User: The target is the antitoxin VbhA domain-containing protein from Sphingobium: MPLSDWELWACAQQVIKQHGAKAPLHLASRIGELATAGDLDGVQTWKAIAERVDQLMDYRAGRPLSKQ

The starting nanobody, numbered sequentially along its chain, is: QVQLQESGGGLVQPGGSLRLSCAASGSVSSIINMGWYRQAPGKQREQVATIDGLGITNYADSVKGRFTISRDNAKNTVYLQMNSLKPEDTAVYYCNALVLTPSGYFYHSWGQGTQVTVSS

In silico complex, binder last:
Amino acid sequence: MPLSDWELWACAQQVIKQHGAKAPLHLASRIGELATAGDLDGVQTWKAIAERVDQLMDYRAGRPLSKQ
Amino acid sequence: QVQLQESGGGLVQPGGSLRLSCAASGSVSSIINMGWYRQAPGKQREQVATIDGLGITNYADSVKGRFTISRDNAKNTVYLQMNSLKPEDTAVYYCNALVLTPSGYFYHSWGQGTQVTVSS
Repeated sequence: MPLSDWELWACAQQVIKQHGAKAPLHLASRIGELATAGDLDGVQTWKAIAERVDQLMDYRAGRPLSKQ
Repeated sequence: QVQLQESGGGLVQPGGSLRLSCAASGSVSSIINMGWYRQAPGKQREQVATIDGLGITNYADSVKGRFTISRDNAKNTVYLQMNSLKPEDTAVYYCNALVLTPSGYFYHSWGQGTQVTVSS
């Protein structure tokens, strides 16, 4: 039932592949929908995915002084 | 939607080998991972082996060294090579795909199952 750590990372990569720079907006919308529906397990799962998306996007950005 | 079609099950003697195949069709680009699960009578379904889109594999301890999962990306097909089969491996084997749709919904797609029977 719960996603494994490996599956959570795979989902995070898929969200970035599907949504690119809009991934944070998609994640916020999806979490909001689940919270409104009272699906607490879904909220927990998608928050875990969102944490991993943040890490992957920070890693990809490389925190440059200027954009390439 | 993702559809899964299994093949390759059968009856085999202890120590024998079988190769299972699972072909995925439909929305295959949304598949997170694929794998094999099994269920023996009176037991809960258990994970046997999984493979993700990068080729990273995971195995249940009970099958390590005997079973090998592999993937043909061009055919969207995964295989389970089962060697050194034991009576304890007797079960219905199910192919599974974890799917994440662009709308943010995930689900498991399951095959119909294929019987593997290892008997002396």

All structures and binding outcomes here are computed, not measured.

In the binder's CDR3, F106 rests against target L3 and W46. Does F106L send predicted binding up, down, or leave it flat?

Expert: Up, by a large margin, so F106L enters the parent sequence. Leucine keeps target L3 but gives up W46. The contacts alone don't explain the gain; perhaps the ring is too bulky here.

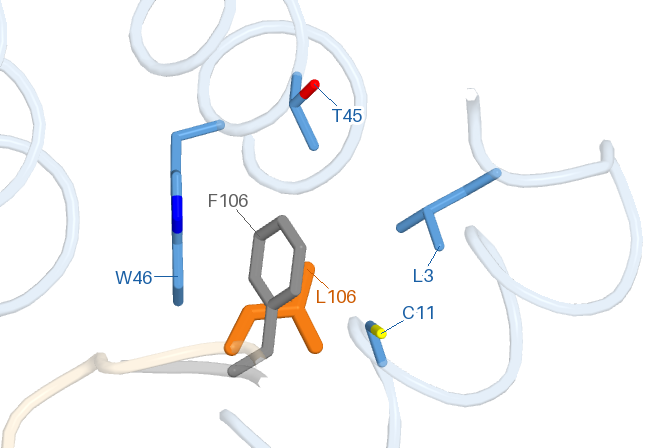
F106L with target L3, C11, T45 and W46; close-ups show old side chains in gray, new ones in orange and target residues in blue. These views use one predicted model apiece and draw its polar contacts as dashes; some don't hold up in repeat predictions, and the text doesn't count them.

User: In CDR1, I32 touches target A10, C11 and Q14. In CDR3, L100 touches target C11, Q14 and W46, with a backbone hydrogen bond to Q18. Will I32M with L100E let the binder engage more strongly?

Expert: No, less strongly, by prediction, so the parent sequence stays. M32 loses target A10, while E100 keeps W46 and forms a salt bridge with R30. The pose shifts, rearranging hydrogen bonds elsewhere. The charge pair probably cannot repay the lost packing.

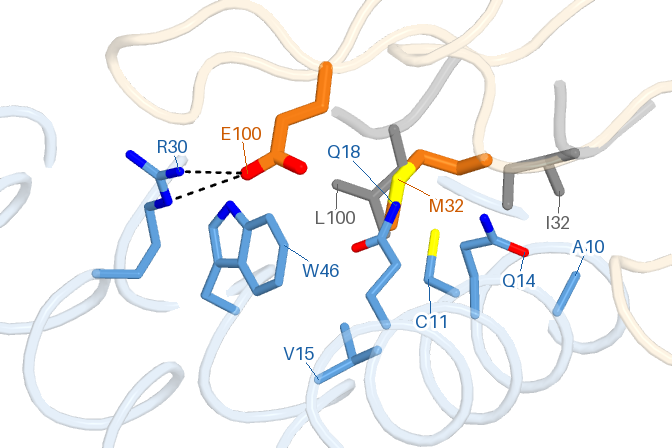
I32M and L100E with target A10, C11, Q14, R30 and W46.

User: G104 in CDR3 makes only a backbone hydrogen bond to target R30. Is it true that G104L would leave binding unaffected?

Expert: No, predicted binding rises, and G104L is carried forward. Leucine keeps that bond and nestles among target V15, H26, L27, R30 and W46, apparently filling a largely nonpolar pocket that glycine leaves empty.

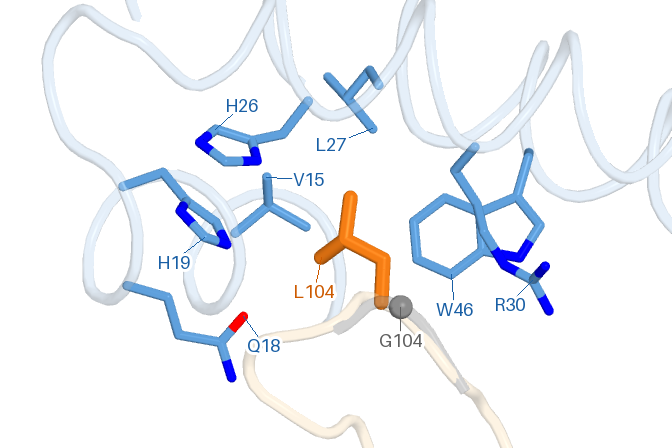
G104L with target V15, H26, L27, R30 and W46.

User: L100 lies against target C11, Q14 and W46, and its neighbor T101 grazes target Q18. Is the variant with L100I and T101V predicted to be the better binder?

Expert: No, predicted worse, and neither change is kept. I100 loses target Q14, while V101 still only brushes Q18. Isoleucine's branch near the backbone may fit poorly, though this variant doesn't separate the changes.

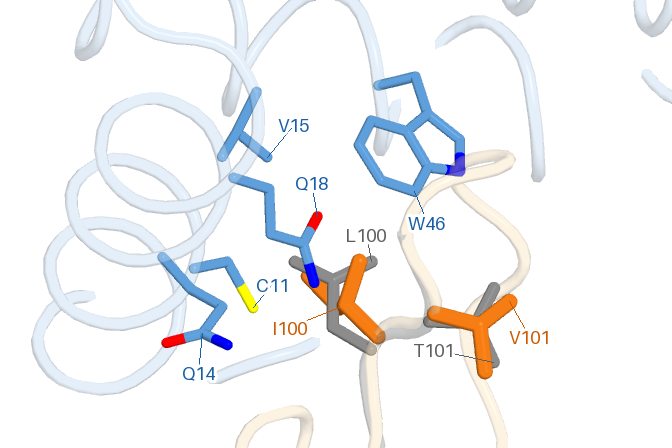
L100I and T101V with target C11, Q14, Q18 and W46.

User: G53 in CDR2 hardly reaches target W6. With G53S, should we expect the binder to improve?

Expert: No, expect no meaningful change, so glycine stays. Serine finds no lasting contact with the target, which suggests its hydroxyl has nothing to contribute here.

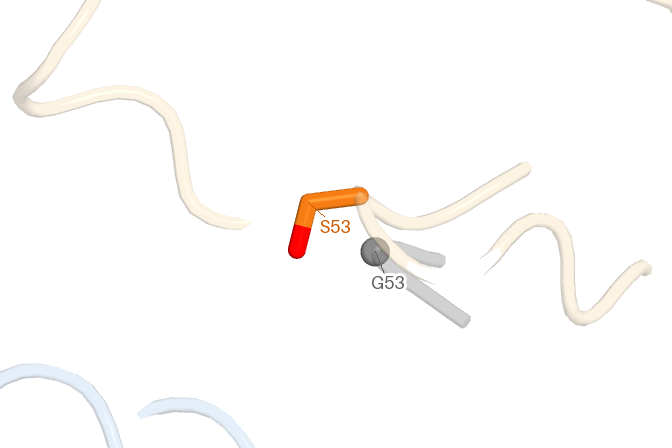
G53S, with the old binder laid onto the new pose and no target residue near enough to draw.

User: L98 in CDR3 sits against target L3 and E7. Estimate whether L98V improves, impairs, or maintains binding.

Expert: It is predicted to impair binding and is dropped. Valine only skims both residues, probably because it is too short. Binder Y37 picks up target M1, apparently without making up the loss.

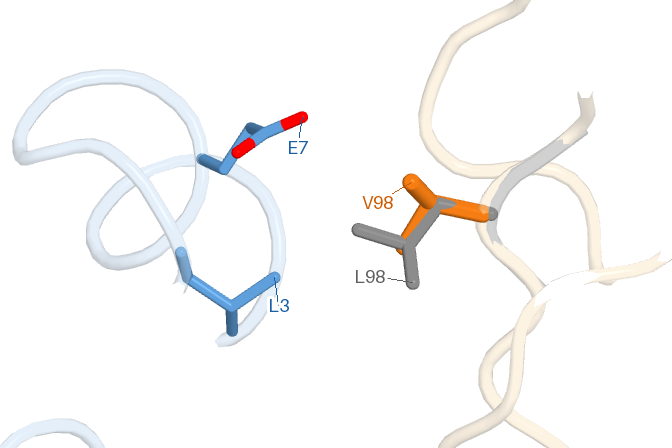
L98V with target L3 and E7.

User: L104 is surrounded by target V15, H26, L27, R30 and W46. Up, down, or flat: how does L104I affect binding?

Expert: Down, in the prediction, so leucine remains. Isoleucine trades target H26 and L27 for H19, and binder Y105 loses its contact with target R30. Since the two side chains are the same size, the pocket seems sensitive to shape.

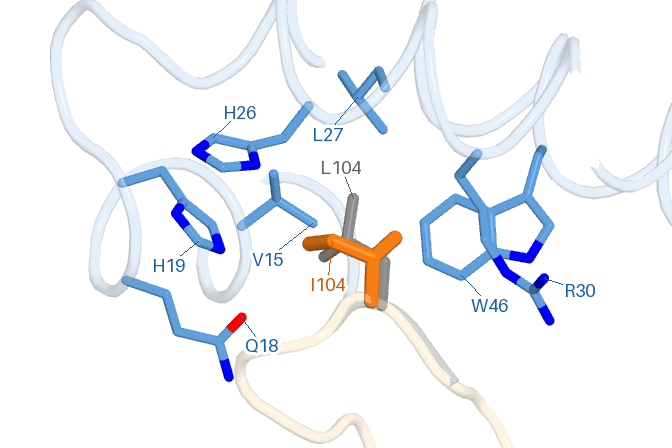
L104I with target V15, H19, H26, L27, R30 and W46.

User: T101 brushes target Q18, and L106 leans on target L3. Will T101V with L106Q let the binder engage more strongly?

Expert: No, it is predicted to engage far less strongly, and both are discarded. The binder cannot be placed reliably, so there are no contacts to interpret. A polar amide may suit the nonpolar surroundings of position 106 poorly, but neither change is isolated.

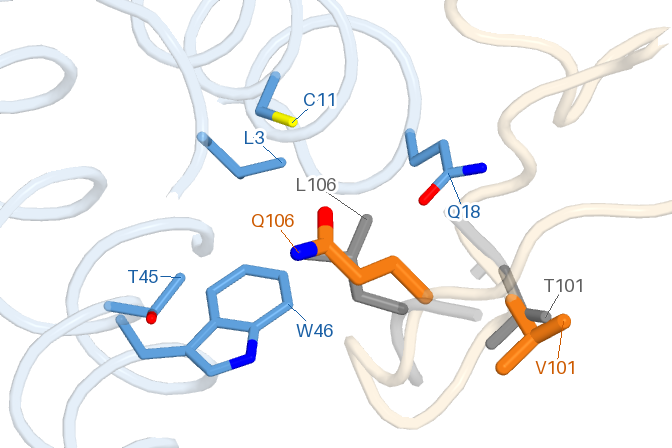
T101V and L106Q with target L3, C11, Q18 and W46.

User: L98 contacts target L3 and E7, while L104 fills the pocket by target V15 and L27. Would L98V with L104E leave binding unaffected?

Expert: No, predicted binding drops steeply, and the parent sequence stands. V98 just grazes target E7. E104 hydrogen-bonds to target H19 but loses V15, H26 and L27. Placing a charge in this greasy pocket likely compounds the cost of shortening position 98.

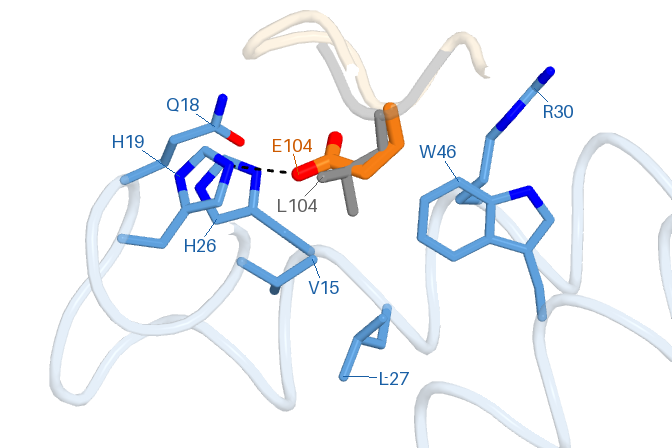
L104E with target V15, H19, H26, L27 and R30.

User: With L98 against target L3 and E7, is the L98N variant predicted to be the better binder?

Expert: No, predicted worse, so it is set aside. Asparagine loses target L3 and scarcely meets E7. As polar asparagine and nonpolar valine both fall short, leucine's longer nonpolar reach seems to matter.

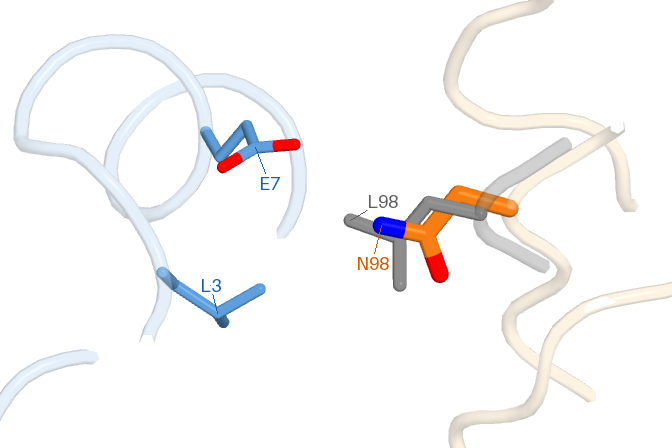
L98N with target L3 and E7.

User: P102 in CDR3 touches target Q18 and has a backbone hydrogen bond to H19, while L104 occupies its pocket. With P102E and L104G, should we expect improvement?

Expert: No, expect a decline; neither is adopted. E102 keeps proline's contacts, but G104 retains only the backbone bond to target R30. The emptied pocket is the likely cause.

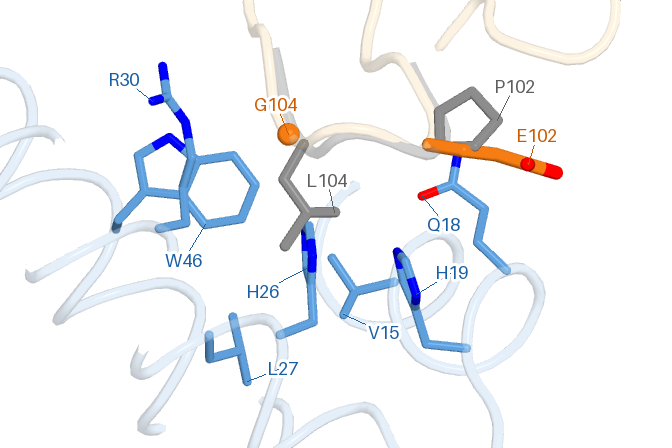
P102E and L104G with target V15, Q18, H19, L27 and R30.

User: L54 in CDR2 lies on target W6, and L104 sits between target V15, H26, L27, R30 and W46. Estimate whether L54Q with L104G improves, impairs, or maintains binding.

Expert: The pair is expected to impair it, leaving the parent sequence as it is. Q54 lets go of target W6, and G104 again vacates the pocket. Glycine could account for the decline by itself, so the cost of L54Q is unclear.

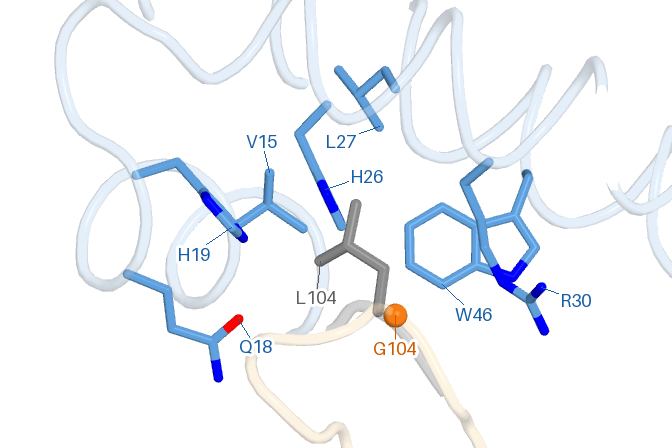
L104G with target V15, H26, L27, R30 and W46.

User: G53 skims target W6, and L104's pocket contacts include target V15 and L27. Is binding up, down, or flat for G53R with L104I?

Expert: Far down, as modelled, and both are dropped. R53 hydrogen-bonds to target Q14 and binder W110 meets target M1, but I104 exchanges V15 and L27 for H19. The fall exceeds that of L104I alone, so arginine may add a cost that its contacts don't reveal.

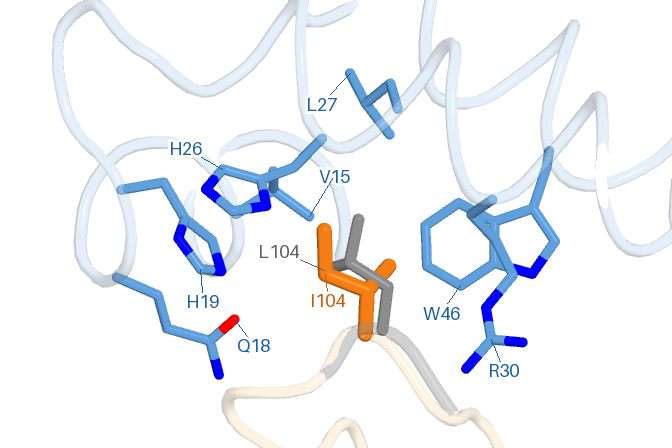
L104I with target V15, H19, H26, L27, R30 and W46.

User: L100 fits against target C11, Q14 and W46. Will L100F let the binder engage more strongly?

Expert: No, far less strongly, by prediction, so leucine stays. No dependable bound arrangement emerges. The rigid ring is plausibly too large for this space.

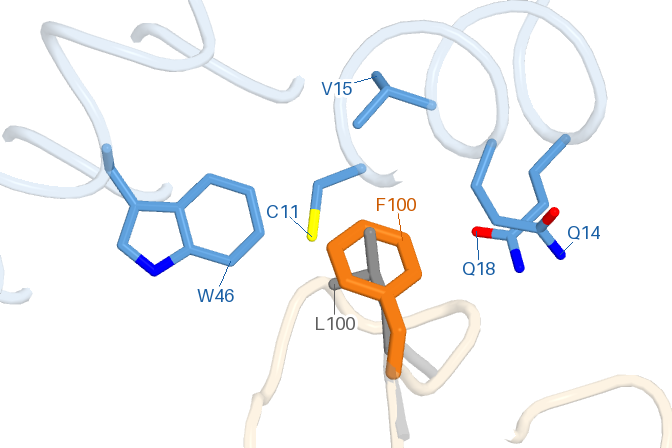
L100F with target C11, Q14, V15, Q18 and W46.

User: D52 in CDR2 touches target W6, and P102 meets target Q18, with its backbone bond to H19. Is it true that D52F with P102W would leave binding unaffected?

Expert: No, predicted binding rises, and both join the parent sequence. F52 covers target W6, E7 and A10, and binder I56 gains contact with W6. W102 keeps the backbone bond and spreads over target Q18, H19 and H26. The rings probably bury more surface, and removing a negative charge near target E7 may help, but neither change can be credited alone.

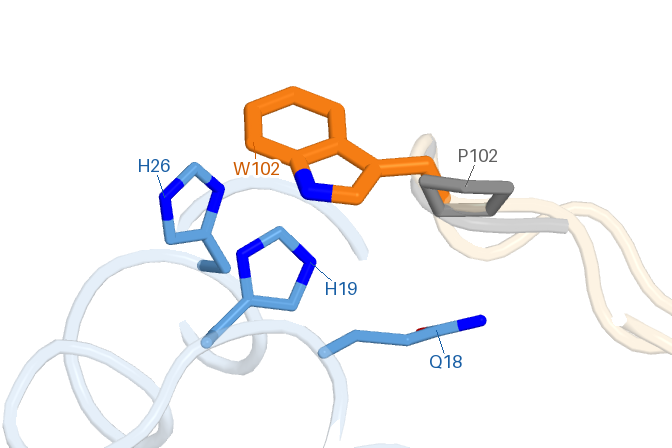
P102W with target Q18, H19 and H26.

User: In this parent sequence, L100 still contacts target C11, Q14 and W46. Is the variant with only L100I predicted to be the better binder?

Expert: No, predicted worse, and it is not kept. I100 loses target Q14, and binder T101 loses a backbone hydrogen bond to target Q18, although binder L106 gains target W46. Branching near the backbone may nudge the loop out of place.

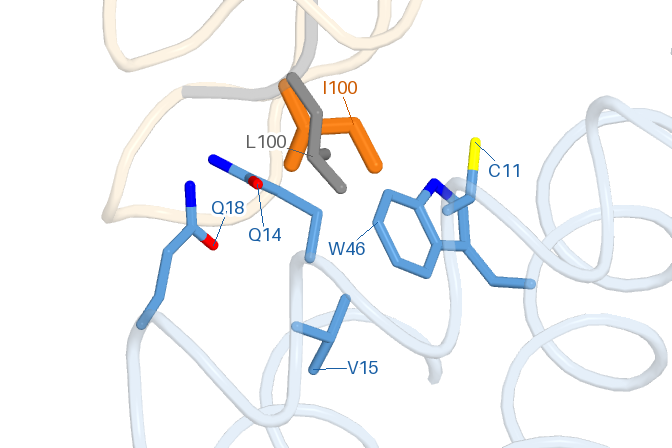
L100I with target C11, Q14, Q18 and W46.

User: L98 touches target L3 and E7, and Y105 in CDR3 lies along target R30. With L98I and Y105K, should we expect improvement?

Expert: No, expect a decline, so the parent sequence holds. I98 loses target L3, and K105 makes only glancing contact with R30. Lost packing and repulsion between lysine and arginine could each contribute.

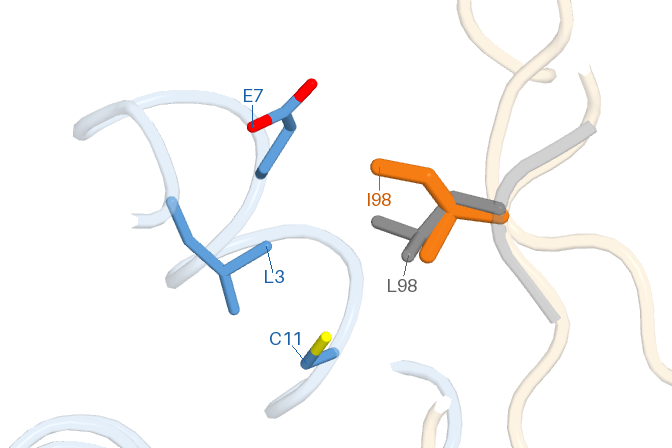
L98I with target L3, E7 and C11.

User: Which design comes out best, and what does this target want from a binder?

Expert: The best carries D52F, P102W, G104L and F106L. It is predicted to bind far better than the start, with a confidently modelled interface: QVQLQESGGGLVQPGGSLRLSCAASGSVSSIINMGWYRQAPGKQREQVATIFGLGITNYADSVKGRFTISRDNAKNTVYLQMNSLKPEDTAVYYCNALVLTWSLYLYHSWGQGTQVTVSS

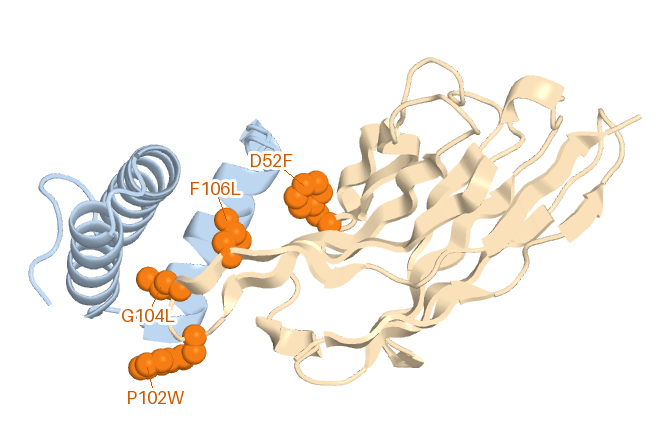
The final complex, with the target pale blue, the binder pale orange and side chains that differ from the start as orange spheres.

The predictions favor a CDR3 of closely fitted leucines: L98 against target L3 and E7, L100 against C11, Q14 and W46, L104 among V15, H26, L27, R30 and W46, and L106 against L3 and C11. Backbone hydrogen bonds to target Q18, H19 and R30 anchor this loop, and binder Y105 also rests on R30.

They also favor the aromatic pair F52 and W102, near target W6 and H19 respectively. In CDR1, S29 and N33 keep hydrogen bonds to target Q14 and E7, while I32 covers target A10, C11 and Q14.

The predictions disfavor shorter side chains at binder position 98, isoleucine at 100 or 104, phenylalanine at 100 or 106, and glycine at 104. Glutamate at 100 or 104 also fares poorly, though only seen alongside other changes. At these positions, a nonpolar side chain of matching shape appears to be worth more than an added salt bridge or hydrogen bond.